# Mutating an antibody against a high-potential iron-sulfur protein

The target is the high-potential iron-sulfur protein from Leptospira.

Target sequence: MGFITKLVAEKKTSAPLPDGLHPVSESDPTAKALGFHQDAKQTDFNLYPERKEPGSKNQFCIHCAQFTKIDENWGKCNIISSGLVSTKGWCSAWSQRT

Starting antibody Fv, with each chain numbered sequentially: VH: QVQLQESGPGLVKPSETLSLTCTVSGYSISIGRHWNWIRQPFGKGLEWMGYILLDILTNFNPSLKNRVTISRDTSKNQFSLKLSSVTAADTAVYYCARSFSSGVIAYWGQGTTVTVSS VL: DIQMTQSPSSLSASVGDRVTITCRASQDIRNRLNWYQQKPGKAPKLLIYYAKYLRSGVPSRFSGSGSGTDYTFTISSLQPEDIATYFCQQGLRYPTTFGGGTKLEIK

The predicted pose of the binder on its target:
């Protein structure tokens, strides 16, 4: 018997999900190509330094033209369609909702 | 250092298809960015032609009436423009560009002149 | 489409002058207004984005202001190297559209 690996479950405050739906995995190929995170604060700023610019402070999925709101925490994205995106997420394809 | 360089024929006959290529260096085109084509008739304003985002989303200026195709070749780190059925009105300098955050066009190629002449 | 009306179309000024260029959008563009400098025979160069933020490396004599439909670009003290054509551009909705340009000359 080699070694027992303990998994420490990370405590997350997650929003309730609508019935029968699941969040986009951040390992999703489209999500990875767009630098998507469910929490925009986790954006890789080495790849996406623009996300730190003052003009980008309101760039979240909830304000994105591609976003259709389901509830206060979740919606559908026309580009990353494999699951739900958080209203607080971001990706490099973000565009202003009109 | 991100650099964009346009290439293609400088002279195109009316009714034919204009075909240009943008070679990107210092940055992978596989990273999801808006890769744009913009043109400028001599002494005139700039006209956005369209962009490609990955191979998933394209968006084209309706004024070009579906004559525009934009595509990528990730193996060559290039993206390309085709404009069909050209006329003298399509004579312009053509720029490829990478846009920064929804509509902000931060990186431009040097431009290439295309003349449409019979 | 959002029409961008830029004025004046040309402008002559002396070194050291304060220069002002205006851009009016046909509808509220919520500060999605960018300014570009284009020198003869060169590609446009982004100077100001989101109405008022200077791109890194742009001299502080350049500034932008405005909101809604009315935006202003200012050079606080004109330098000889500022001879160029200046364009505004709205980034709110596609097709993104440009003003007609302002050709700036030194007199």
């Amino acid at each position: 018997m080699g070694f027992i690996t303990k998994l420490v479950a990370e405590k997350k405050t997650s929003a309730p999900l609508p019935d029968g739906l699941h969040p986009v995995s951040e390992s999703d190929p489209t999500a990875k190509a767009l630098g998507f995170h469910q929490d925009a604060k986790q954006t890789d700023f080495n790849l996406y330094p623009e996300r730190k610019e003052p003009g980008s402070k309101n760039q979240f999925c909830i304000h994105c033209a591609q976003f259709t709101k389901i509830d206060e925490n979740w919606g559908k994205c026309n580009i990353i369609s494999s699951g739900l995106v958080s209203t607080k997420g971001w990706c490099s394809a973000w565009s202003q909702r009109t | 250092q991100v650099q964009l360089q346009e290439s293609g024929p400088g002279l195109v006959k009316p009714s034919e298809t204009l075909s240009l290529t943008c070679t990107v260096s210092g940055y992978s085109i596989s990273i999801g960015r808006h890769w744009n084509w913009i043109r400028q008739p001599f002494g005139k304003g700039l006209e956005w032609m369209g962009y490609i985002l990955l191979d998933i989303l394209t968006n084209f200026n309706p004024s070009l009436k579906n004559r525009v195709t934009i595509s990528r070749d990730t193996s060559k780190n290039q993206f390309s423009l085709k404009l069909s059925s050209v006329t003298a009105a399509d004579t312009a300098v053509y720029y490829c560009a990478r846009s920064f955050s929804s509509g902000v066009i931060a990186y431009w190629g040097q431009g290439t002149t295309v003349t449409v002449s019979s | 489409d959002i029409q961008m009306t830029q004025s004046p179309s040309s402008l002559s000024a002396s070194v050291g002058d304060r220069v002002t260029i205006t851009c009016r959008a046909s509808q509220d563009i919520r500060n999605r207004l960018n300014w570009y400098q284009q020198k003869p025979g060169k590609a446009p160069k982004l100077l100001i984005y989101y109405a008022k933020y200077l791109r890194s490396g742009v001299p502080s004599r350049f500034s932008g202001s405005g909101s809604g439909t009315d935006y202003t670009f200012t050079i606080s003290s004109l330098q000889p190297e500022d001879i160029a054509t200046y364009f505004c551009q709205q980034g709110l909705r596609y097709p993104t559209t440009f003003g007609g340009g302002t050709k700036l000359e030194i007199k």

All structures and binding effects described here are computed, not measured in a laboratory.

## Heavy-chain G32K

In CDR-H1, the backbone of heavy-chain Gly32 hydrogen-bonds to target Ala33 and Ser92. What happens with lysine here?

Result: The predicted effect is strongly negative. No reliable binding mode emerges, perhaps because such close backbone contact leaves little room for a side chain.

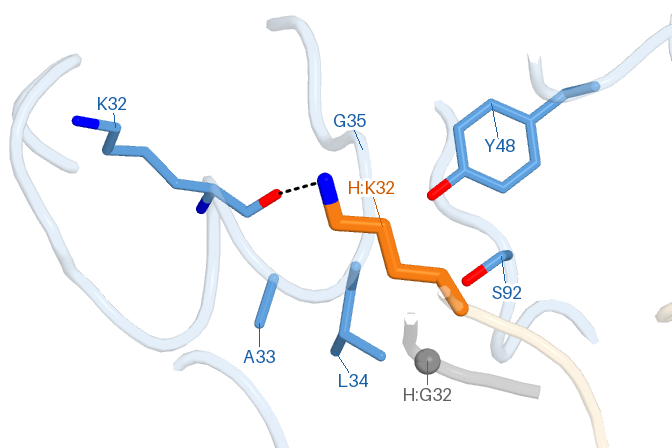
Heavy-chain G32K, with the old residue gray, the new one orange and target residues, including Ala33 and Ser92, blue. Throughout, dashed lines are the polar contacts of just the one model drawn; some don't hold up in repeat predictions, and the text doesn't count them.

## Heavy-chain I31E

Neighboring heavy-chain Ile31 rests against target Tyr48. How does glutamate compare?

Result: This variant scores below the starting design. Its placement is uncertain, but a charged group probably suits the aromatic ring less than a hydrophobic one does.

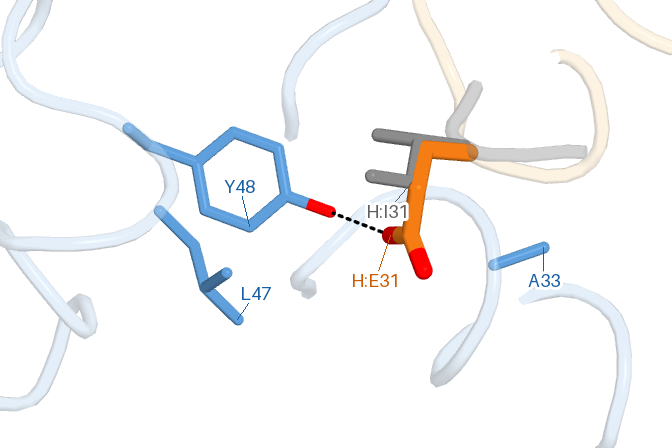
Heavy-chain I31E with target Ala33, Leu47 and Tyr48.

## Heavy-chain G32D

Can short, acidic aspartate replace heavy-chain Gly32 beside target Ala33 and Ser92?

Result: Binding is predicted to be much weaker, with no dependable pose. Since both charges fare badly, crowding is the likelier cause.

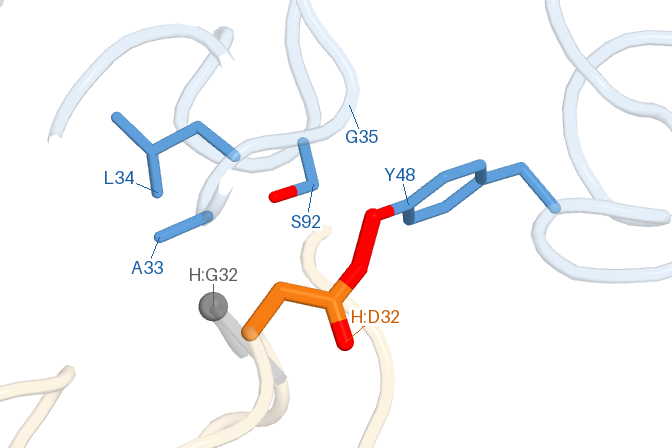
Heavy-chain G32D with target Ala33, Tyr48 and Ser92.

## Heavy-chain Y27F

Heavy-chain Tyr27 in CDR-H1 only grazes target Leu47. Does removing its hydroxyl matter?

Result: Predicted binding is essentially unchanged, and the starting design stays. Phe27 makes no lasting target contact, and light-chain packing on target Gln96 and Gly55 thins. The hydroxyl seems to contribute little here.

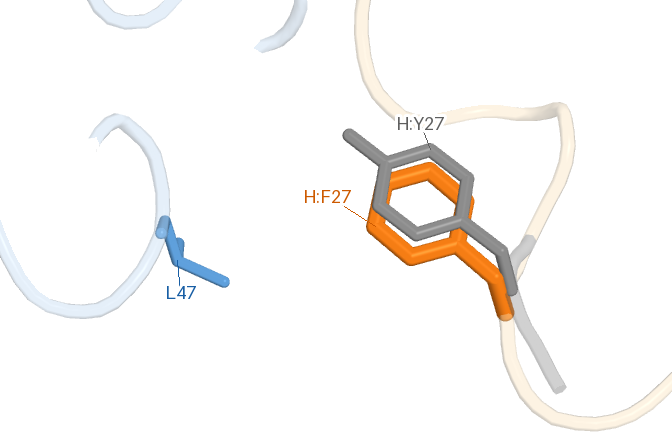
Heavy-chain Y27F with target Leu47.

## Heavy-chain R33N

Heavy-chain Arg33 in CDR-H1 meets the target through a hydrogen bond to the Leu47 backbone, packing on Tyr48 and a salt bridge with Glu50. What does asparagine do?

Result: The variant scores about level with the start and is not kept. Asn33 makes only glancing contacts, but two heavy-chain residues may compensate: Tyr27 bonds to the target Leu47 backbone, and Arg98 pairs with target Glu50.

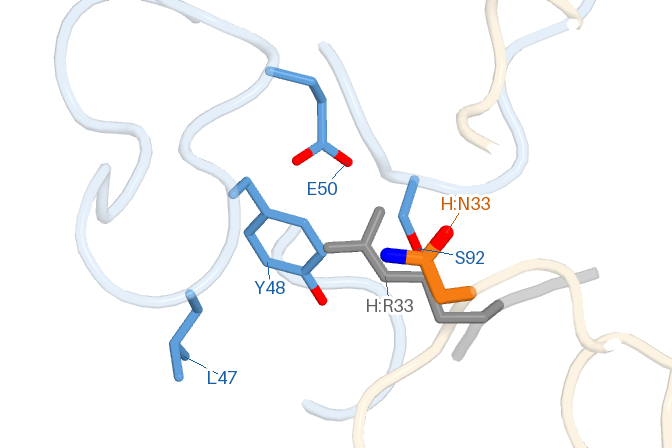
Heavy-chain R33N with target Leu47, Tyr48 and Glu50.

## Heavy-chain L54W

Heavy-chain Leu54 in CDR-H2 lies against target Ala33 and Leu34. How does the larger tryptophan fare?

Result: The mutation is expected to reduce affinity. The complex cannot be modelled with confidence; the ring may be too bulky to fit against this helix.

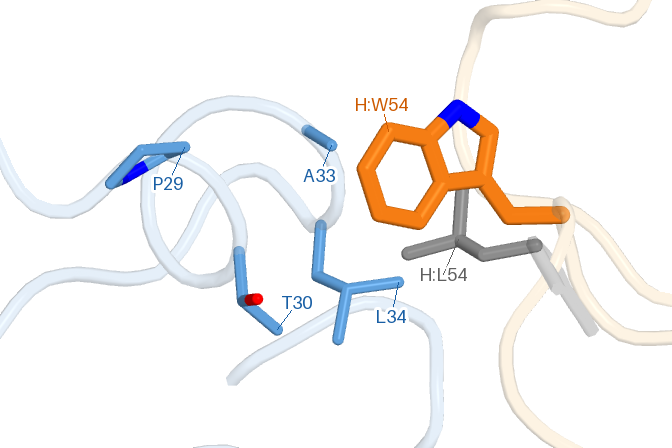
Heavy-chain L54W with target Thr30, Ala33 and Leu34.

## Heavy-chain S101T

Heavy-chain Ser101 in CDR-H3 brushes target Gln59. What follows from threonine's extra methyl group?

Result: The modelled interface improves, making this the best design so far. Thr101 packs against target Glu50, while heavy-chain Leu53 leaves target Leu34. Threonine probably helps by adding packing surface while retaining a hydroxyl.

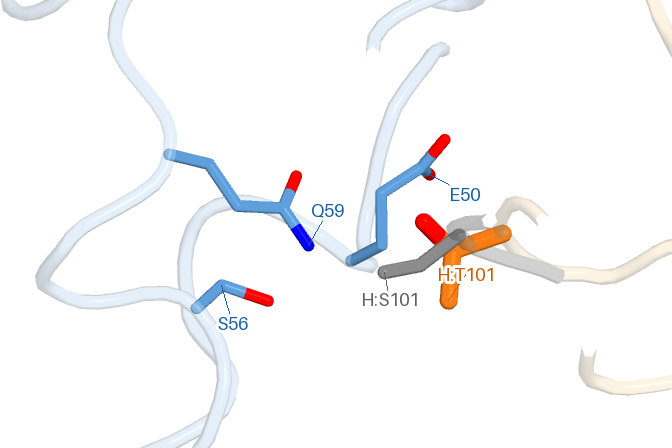
Heavy-chain S101T with target Glu50, Ser56 and Gln59.

## Heavy-chain V104K

Heavy-chain Val104 in CDR-H3 has no persistent contact with the target. Does lysine make a difference?

Result: The variant is predicted to bind more tightly than S101T alone, so S101T+V104K carries forward. Lys104 forms a salt bridge with target Glu53, the likely source of the gain.

The pose also shifts. Heavy-chain Thr101 now meets target Ser92 and Trp94, and heavy-chain Leu53 regains target Leu34, while heavy-chain His34 and Phe100 and light-chain Arg30 each lose a contact.

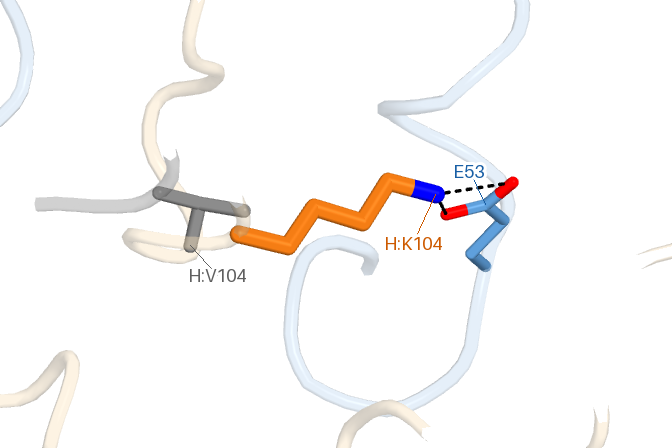
Heavy-chain V104K with target Glu53.

## Light-chain Y50L

Light-chain Tyr50 in CDR-L2 now covers target Pro54 and Gly55. How does leucine compare?

Result: It scores below the best design so far. Leu50 reaches only Gly55, and several contacts elsewhere rearrange. A flat ring probably covers this loop better than a branched side chain.

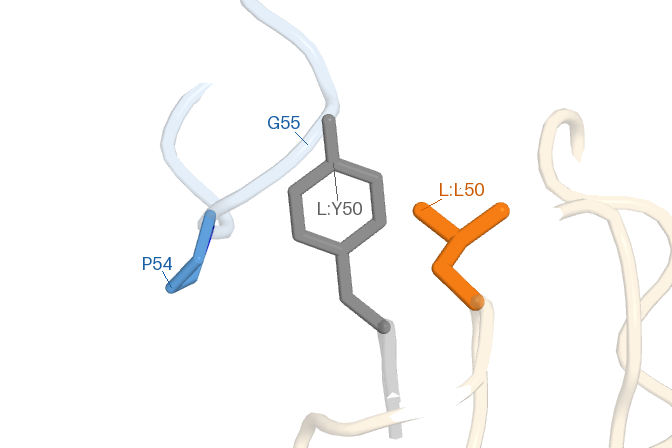
Light-chain Y50L with target Pro54 and Gly55.

## Heavy-chain T101V

Heavy-chain Thr101 hydrogen-bonds to target Gln59 and sits against target Ser92 and Trp94. What about valine, similar in shape but nonpolar?

Result: The predicted effect is negative. Val101 keeps the packing but loses the hydrogen bond. Although the light chain gains hydrogen bonds elsewhere, the threonine hydroxyl appears to matter more.

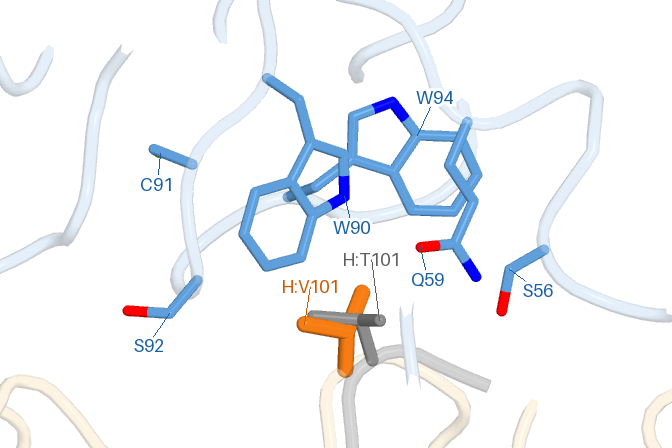
Heavy-chain T101V with target Gln59, Ser92 and Trp94.

## Light-chain R93F

Light-chain Arg93 in CDR-L3 touches Thr98 at the target's C-terminus. What happens when an aromatic ring replaces the charge?

Result: The predicted effect is neutral, and arginine stays. Phe93 contacts target Gln96 as well as Thr98, but extra packing on this possibly flexible tail seems to count for little.

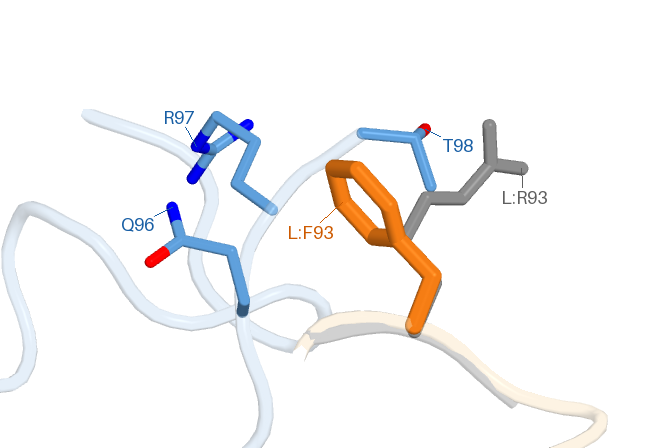
Light-chain R93F with target Gln96, Arg97 and Thr98.

## Heavy-chain I56A

Heavy-chain Ile56 in CDR-H2, initially against target Thr30, now leans on target Leu34. What does trimming it to alanine do?

Result: The mutation is expected to enhance affinity and joins S101T+V104K. Ala56 has no stable target contact. Heavy-chain Leu57 takes over from Leu53 on target Leu34, and heavy-chain Tyr27 bonds to the target Leu47 backbone. Less bulk may let the neighboring residues settle better.

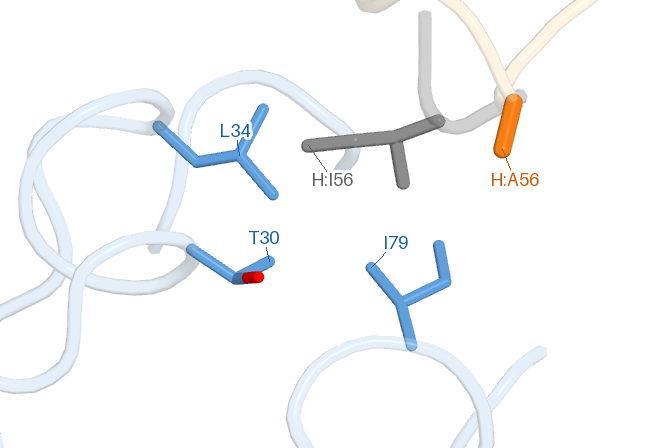
Heavy-chain I56A with target Thr30, Leu34 and Ile79.

## Light-chain Y50N

Can small, polar asparagine take the place of light-chain Tyr50 against target Pro54 and Gly55?

Result: The modelled interface deteriorates sharply. Asn50 scarcely reaches Gly55, and the heavy chain loses contacts with target Tyr48 and Gln59. Leucine's milder penalty suggests that it preserves some of the ring's nonpolar coverage, whereas asparagine offers almost none.

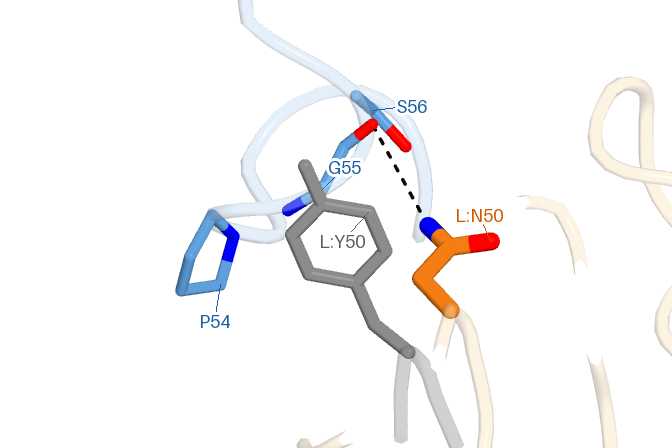
Light-chain Y50N with target Pro54, Gly55 and Ser56.

## Heavy-chain G32R

The heavy-chain Gly32 backbone now bonds to target Tyr48 as well as Ala33 and Ser92. How does arginine fare?

Result: The variant scores far below the best design so far. Arg32 lies against target Leu47 and Tyr48, but heavy-chain Tyr27, Ile31 and Arg33 lose contacts there. As with lysine and aspartate, the side chain probably crowds the loop.

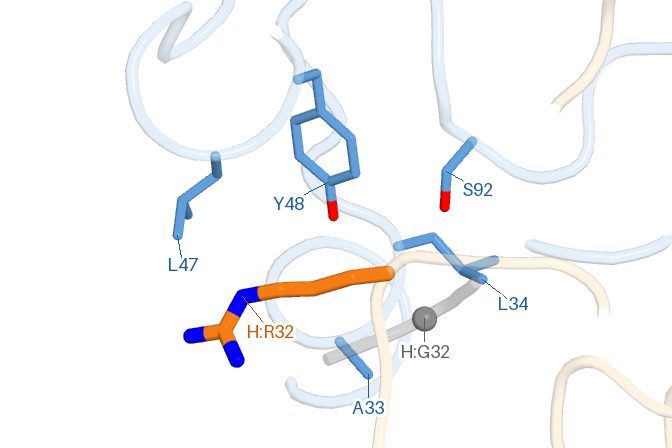
Heavy-chain G32R with target Ala33, Leu47, Tyr48 and Ser92.

## Heavy-chain L53Y

Heavy-chain Leu53 in CDR-H2 rests on target Ala93. What is the effect of tyrosine's ring and hydroxyl?

Result: This variant is predicted to bind much more weakly. Tyr53 packs against target Leu34, Ser92 and Ala93 and hydrogen-bonds to the latter two. However, heavy-chain Tyr27 and Gly32 each lose a hydrogen bond, and heavy-chain Leu57 leaves target Leu34. The ring may gain its contacts by displacing more valuable ones.

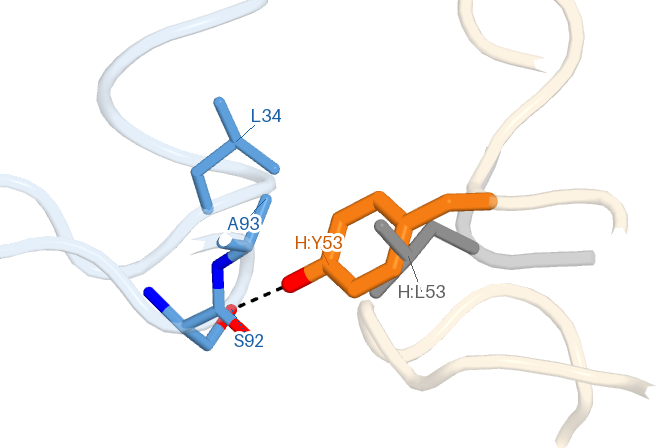
Heavy-chain L53Y with target Leu34, Ser92 and Ala93.

## What this target wants from a binder

The best design overall is heavy-chain I56A+S101T+V104K, which has a confidently modelled interface and is predicted to bind far more tightly than the start.

Final sequence: VH: QVQLQESGPGLVKPSETLSLTCTVSGYSISIGRHWNWIRQPFGKGLEWMGYILLDALTNFNPSLKNRVTISRDTSKNQFSLKLSSVTAADTAVYYCARSFTSGKIAYWGQGTTVTVSS VL: DIQMTQSPSSLSASVGDRVTITCRASQDIRNRLNWYQQKPGKAPKLLIYYAKYLRSGVPSRFSGSGSGTDYTFTISSLQPEDIATYFCQQGLRYPTTFGGGTKLEIK

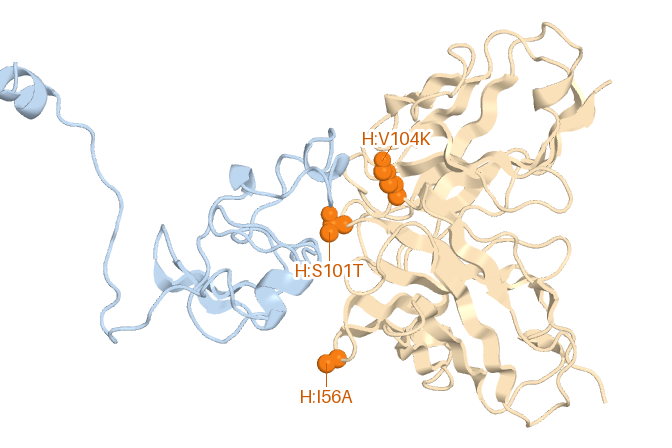
The final complex, with the target pale blue, the binder pale orange and the mutated side chains as orange spheres.

In heavy-chain CDR-H3, the predictions favor threonine at 101, combining packing with a hydrogen bond to target Gln59, and lysine at 104 opposite target Glu53. Elsewhere in the heavy chain, they favor glycine at 32 for close backbone bonding, hydrophobic Ile31 against target Tyr48, leucines at 53 and 54, and a small alanine at 56. In the light chain, they favor aromatic Tyr50 over target Pro54 and Gly55.

Heavy-chain 27 and 33 and light-chain 93 each tolerate the one replacement tried. The predictions argue against a side chain at heavy-chain 32, an acidic residue at 31, large rings at 53 or 54, and losing the hydroxyl at 101 or the ring at light-chain 50. New contacts appear worthwhile only when the surrounding interface can accommodate them.